# Changing a nanobody against a DUF3813 domain-containing protein

The surface this nanobody covered was mostly helical: a patch of leucines and alanines bordered by charged side chains, with a second stretch of the target alongside. Every structure and binding effect described here was predicted by computation, and none was measured.

Target, a DUF3813 domain-containing protein: MGNMLYQEAREAVARAELLALAAETDIQREAVQKEIQRAKNALNSAFHNSSMAEQEQLGHMQTQLQNITSMGQFE

Starting nanobody: QVQLVESGGGLVQAGGSLRLSCAVSGRTSGLIAAGWFRQAPGKEREFVATILLSDGGALYADSVKGRFTISRDTAKNMVFLQMNSLKIEDTALYYCAVQDGGSFLAALPGDGEAYWGQGTQVTVSS

Here is the predicted structure of the unmutated complex.
């Protein structure tokens, strides 16, 4: 799994989670919303340029990102 | 499989410093993020600091900002927490954790995994 777009999507999803863990104020929650949107865009870009196996992993990351959105009120 | 070994905990006076270390071994090539969490008696485990392993970007709980610094040594697979200006309220069992696409939040299954150390005790006295 050396696809650069795939790795960027993995990092974007991880960054969104880390920001959500750290968010305690409304300003910090706004930053999480921006990072969630960046992660969604990164997942979409990676999906269109990935193998079937990578697409399956990206689908799991998409679910993870949705769970972060729902739990943190970032919808 | 990833294994974590924590060290550096102990007893320290308020206002003092400690440096926690976490040695990470096993299949480390997929790891994305590392963090430190803590749990005091009678409280839920809380986030302390995280670091994105690729670029060293760090995030902190508001209660420790300006006092604690997370860092990593990617060549040695080490993660550190420098704790300065320690307060009695910092007394807790400190856990190192890493993840390779999973979640540090226990309720979310995924293909990636999160790995946790056994914890090292930090006790701050007046």

Residues are numbered sequentially along each chain, without an antibody numbering scheme. The binder's framework, CDR2 and CDR3 gathered around target L18, L19, L21 and A22. Polar contacts reached target R10, E11, R15, E17, E24, Q28, H60 and Q64. Each candidate was built from and compared with the working design, the best one so far.

## G to P at position 101, S to G at position 103

In CDR3, G101 grazed target R10 and Q64, and S103 hydrogen-bonded to target E17. The pair was predicted to destabilize the complex severely and was dropped. No reliable binding arrangement emerged. Proline may have overconstrained the loop, but the two effects could not be separated.

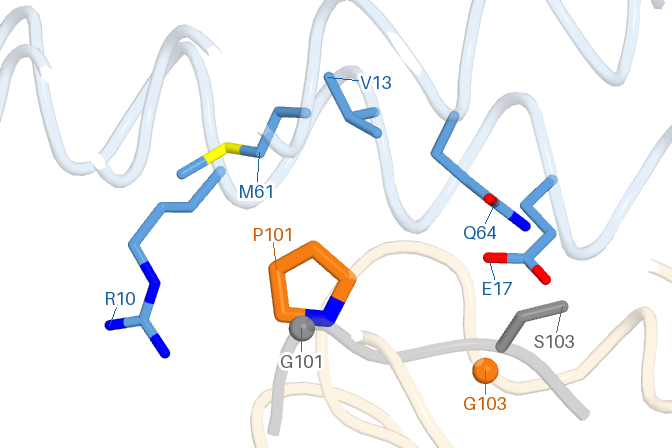
Binder G101 to P and S103 to G near target R10, E17 and Q64, with old side chains gray, new ones orange and target residues blue. Throughout, dashed lines are the polar contacts of just the one model drawn; the text follows the consensus of the predictions, so the two can differ.

## G to F at position 57, G to P at position 101

G57 in CDR2 had no lasting target contact, while G101 lay lightly against target R10 and Q64. This candidate was predicted to bind more weakly and was set aside. F57 met target L18 and L19, and the P101 backbone bonded to R10. However, the binder shifted, and its A33, F47 and L59 each lost a hydrophobic contact, which may have outweighed the gains.

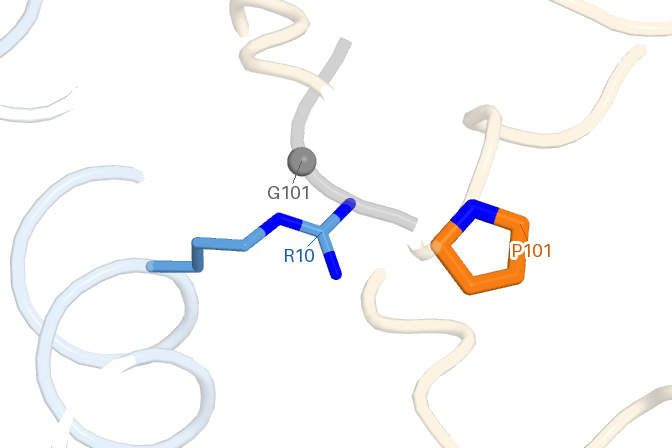
Binder G101 to P near target R10, with the old binder laid onto the new pose.

## E to D at position 113

E113 in CDR3 did not engage the target. Predicted binding was essentially unchanged, and the working design stayed. D113 kept the charge and also made no steady contact.

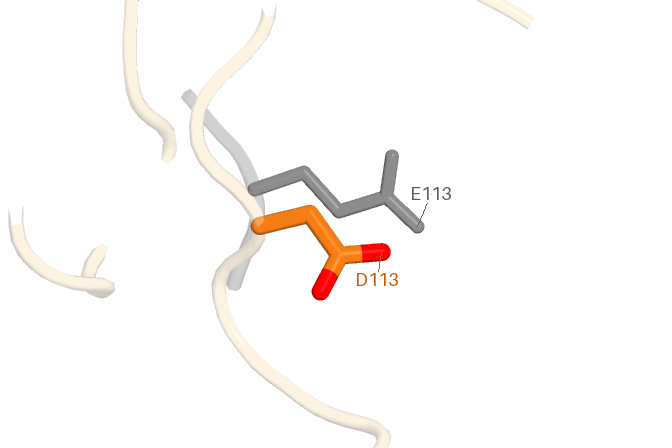
Binder E113 to D, with no target residue close enough to draw.

## S to G at position 103, P to R at position 109

S103 hydrogen-bonded to target E17, whereas P109, also in CDR3, had no steady partner. Predicted binding was improved, and this became the working design. G103 only brushed target E17 and Q64, and R109 found no lasting contact. Elsewhere, the G101 backbone bonded to target Q64, I32 reached target E11 and L59 reached target A22, while L108 left target N67. A more flexible loop may have settled better, though neither change was tested alone.

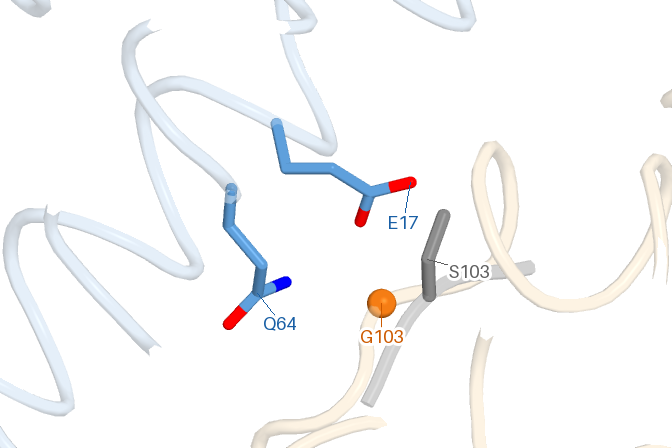
Binder S103 to G near target E17 and Q64.

## G to T at position 101, F to Y at position 104

G101 now bonded to target Q64. F104 in CDR3 lay against target L18 and L21, its backbone bonded to E17. Predicted binding was sharply reduced, and both changes were discarded. The model gave no trustworthy placement. Threonine could have crowded the loop, or tyrosine's hydroxyl could have suited the leucines poorly.

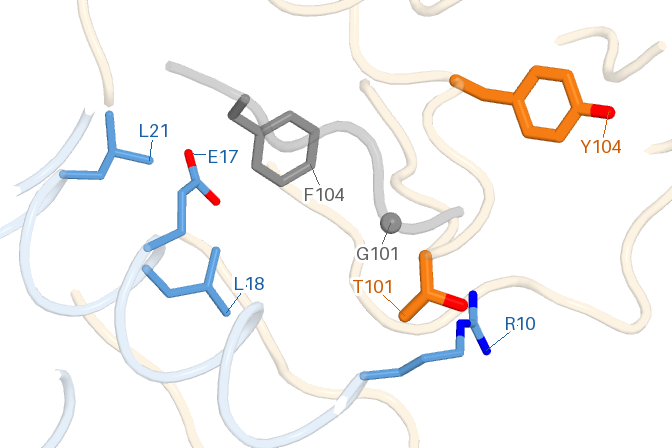
Binder G101 to T and F104 to Y near target R10, E17, L18 and L21, laid onto the earlier design's pose.

## F to L at position 104

F104 bridged target L18 and L21 and bonded to E17. The candidate was predicted to bind far more weakly, so phenylalanine stayed. L104 only skimmed L18, and G102 lost its bond to target Q64. Hydrophobicity alone seemed insufficient without the ring's size and shape.

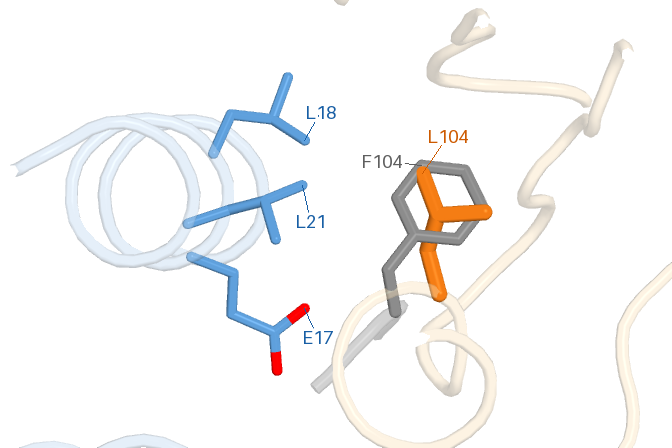
Binder F104 to L near target E17, L18 and L21.

## T to W at position 50, G to A at position 101

T50 in CDR2 rested on target L18, and G101 bonded to target Q64. Together the changes were predicted to destabilize the complex greatly, and neither was kept. The binder could not be placed reliably. Tryptophan may have been too bulky, although alanine could also have disturbed CDR3.

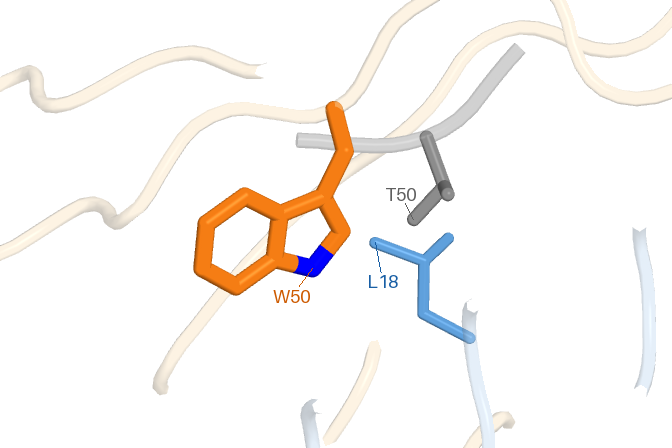
Binder T50 to W beside target L18.

## D to H at position 100, L to F at position 108

In CDR3, the D100 backbone bonded to target R10, and L108 grazed target L21. Predicted binding was much reduced, and the pair was dropped. H100 kept the bond and F108 leaned on L21, but G101 and G102 both lost their bonds to target Q64. The added packing apparently did not compensate.

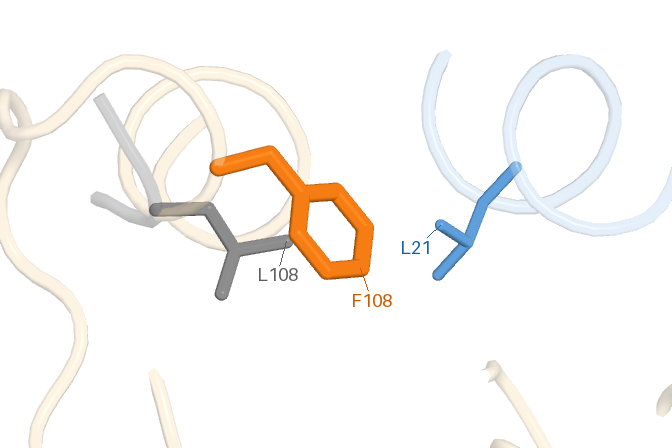
Binder L108 to F beside target L21.

## S to H at position 54, L to V at position 105

S54 in CDR2 lightly touched target E11. L105 in CDR3 contacted target E17, A20 and L21, with a backbone bond to E17. This candidate was predicted to bind much more weakly and was not kept. H54 found no steady partner, while V105 left A20 and reached target N67, I68 and M71. New bonds formed to E17, but the loss of both glycine bonds to target Q64 and of the D55 salt bridge to target R15 probably mattered more.

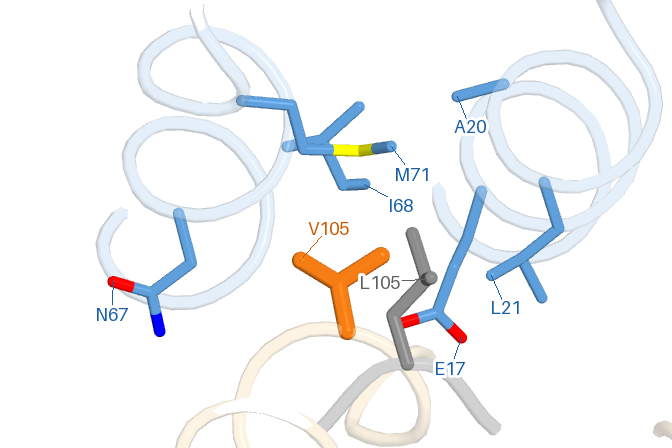
Binder L105 to V among target E17, A20, L21, N67, I68 and M71.

## A to P at position 33

A33 in CDR1 sat against target L18. Proline was predicted to destabilize the complex strongly, and alanine stayed. No dependable arrangement was found, perhaps because proline restricts the backbone and removes an amide hydrogen.

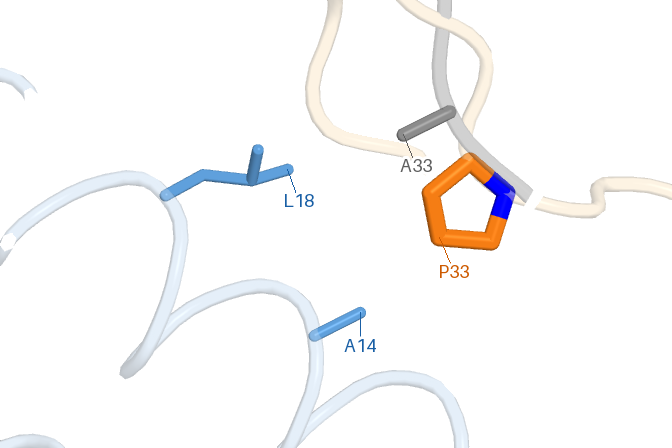
Binder A33 to P near target A14 and L18.

## G to N at position 102

G102 in CDR3 bonded through its backbone to target Q64. Predicted binding stayed about level, and the working design was retained. N102 preserved the bond, possibly because asparagine tolerates many of the backbone angles that glycine adopts.

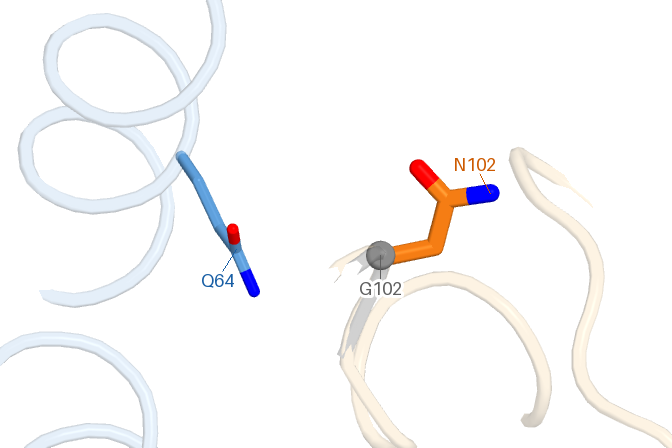
Binder G102 to N beside target Q64.

## G to I at position 102

Isoleucine replaced the same glycine, a backbone partner of target Q64. Predicted binding was reduced, and the change was dropped. I102 lost the bond and only brushed Q64. Since asparagine had fitted, branching close to the backbone was a likelier problem than size alone.

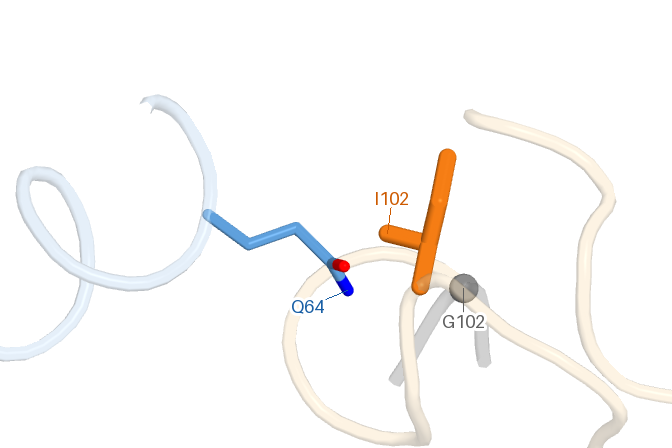
Binder G102 to I beside target Q64.

## D to Y at position 100, G to Y at position 103

D100 bonded to target R10, and G103 lay loosely by target E17 and Q64. The candidate was predicted to bind more weakly and was set aside. Y100 kept its backbone bond, and Y103 and Q99 bonded to E17, but G101 let go of Q64. One or both rings may have displaced the loop.

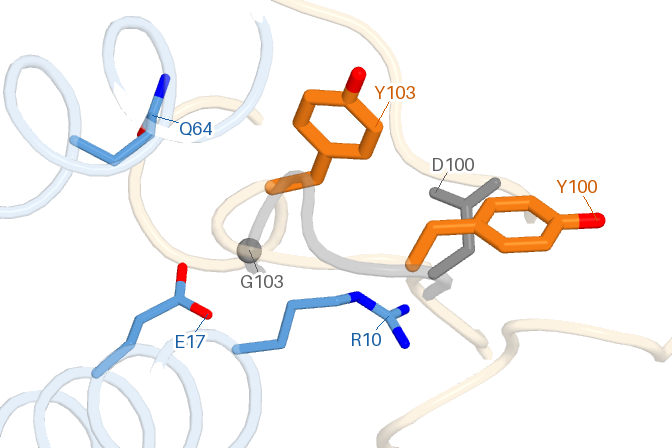
Binder D100 to Y and G103 to Y near target R10, E17 and Q64.

## F to R at position 104

F104 covered target L18 and L21 beside its backbone bond to E17. With arginine, predicted binding was drastically reduced, so phenylalanine remained. No credible placement emerged. A flexible, charged side chain was probably a poor substitute for a flat ring against leucines.

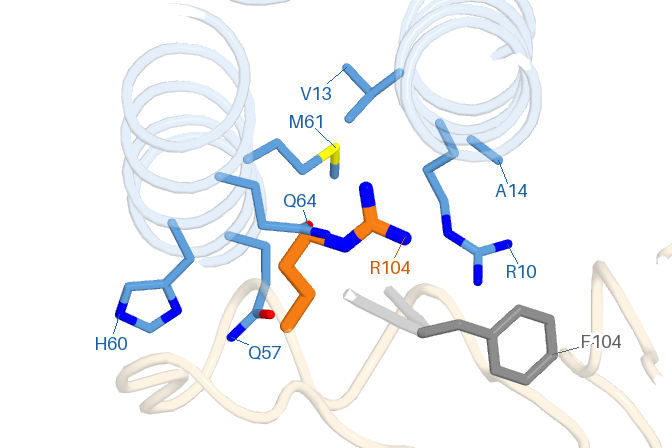
Binder F104 to R near target R10, A14, H60 and Q64, laid onto the earlier design's pose.

## L to V at position 105

L105 lay against target E17, A20 and L21. Valine alone was predicted to destabilize the complex and was not kept. V105 again traded A20 for target N67, I68 and M71. Framework F37 lost target L21, and both glycine bonds to target Q64 vanished, suggesting that the shorter side chain repositioned CDR3. The penalty was smaller than with H54 present, implying that histidine had added its own cost.

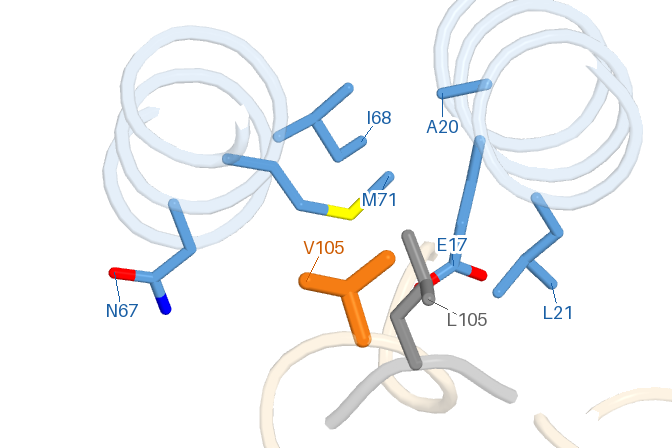
Binder L105 to V near target E17, A20, L21, N67, I68 and M71.

## T to M at position 50

T50 touched target L18. This candidate was predicted to bind far more weakly, and threonine stayed. As with tryptophan, no reliable complex emerged, which suggested little room for a larger side chain.

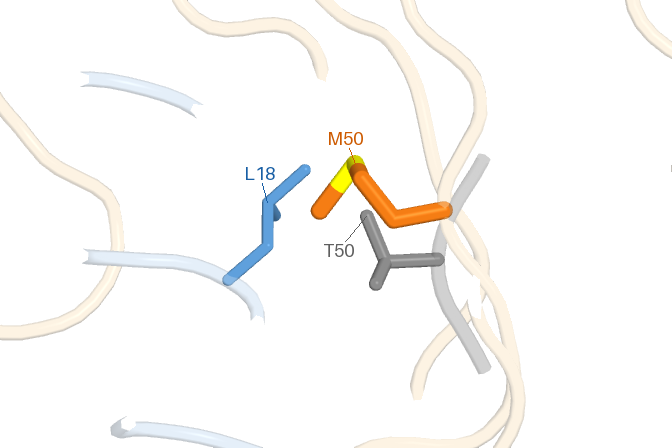
Binder T50 to M beside target L18.

## A to V at position 33, A to L at position 107

A33 contacted target L18, while A107 in CDR3 had no steady partner. Predicted binding was greatly reduced, and both changes were discarded. V33 merely grazed target A14, and L107 found no contact. The binder shifted, gaining contacts through L52 and L59 but pulling I32 from target E11 and A14, and F37 from target L21. Crowding at position 33 was a plausible but unisolated cause.

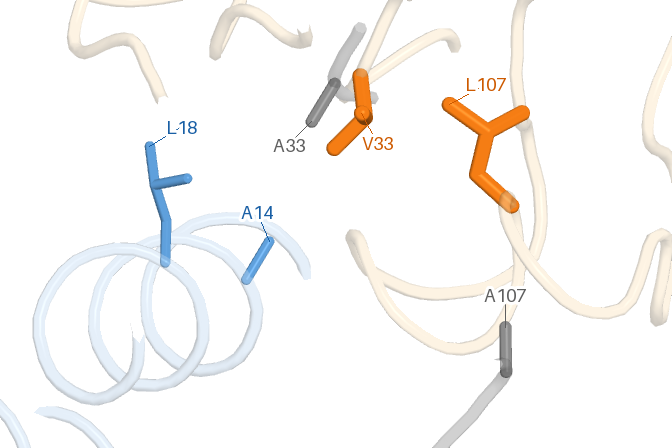
Binder A33 to V and A107 to L, with target A14 and L18.

## G to F at position 57

G57 still had no lasting target contact. Phenylalanine was predicted to stabilize the complex, and this became the working design. F57 lay against target R15 and L19, and T50 gained target L21. The ring likely extended the hydrophobic contact over leucine and arginine's aliphatic stem. This pointed to P101 as the liability in the earlier pairing, although the background sequence had also changed.

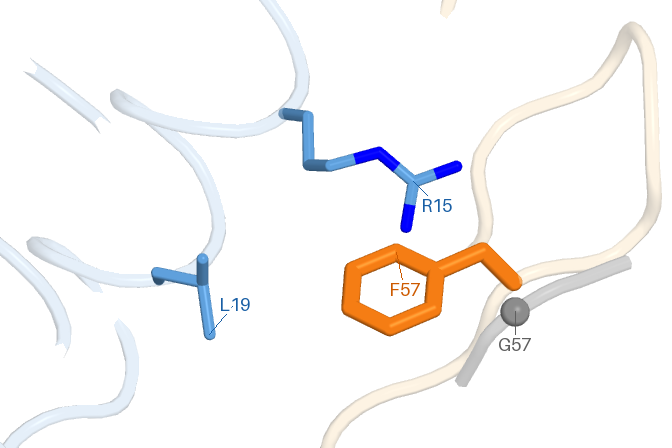
Binder G57 to F beside target R15 and L19.

## The final design

The best design carried G to F at position 57, S to G at position 103 and P to R at position 109. It was predicted to bind much more tightly than the start, with moderate confidence in the interface. In this model, R109 touched target M71.

Final nanobody: QVQLVESGGGLVQAGGSLRLSCAVSGRTSGLIAAGWFRQAPGKEREFVATILLSDGFALYADSVKGRFTISRDTAKNMVFLQMNSLKIEDTALYYCAVQDGGGFLAALRGDGEAYWGQGTQVTVSS

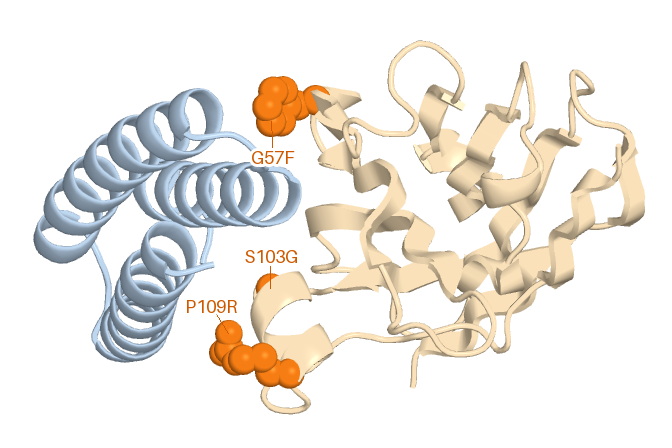
The final complex, with the target pale blue, the binder pale orange and the changed side chains as orange spheres.

## What this target wants from a binder

The predictions favored close hydrophobic coverage of target L18, L19, L21 and A22. On the binder, that meant phenylalanine at 104, leucine at 105, small A33 and T50, and a ring at 57 reaching target R15 and L19. F37, F47 and L59 completed the patch but were never varied.

Around it, the favored models kept the binder's D55 paired with target R15, and backbone bonds from position 100 to R10, from 104 and 105 to E17, and from 101 and 102 to Q64. Glycine or asparagine suited 102. Every replacement of G101 came in a candidate with weaker predicted binding, though always alongside another change.

The predictions argued against bulk at 50, proline at 33, isoleucine at 102, valine at 105 and replacing F104. New contacts were generally not favored when they shifted the binder or cost CDR3 its hold on target Q64.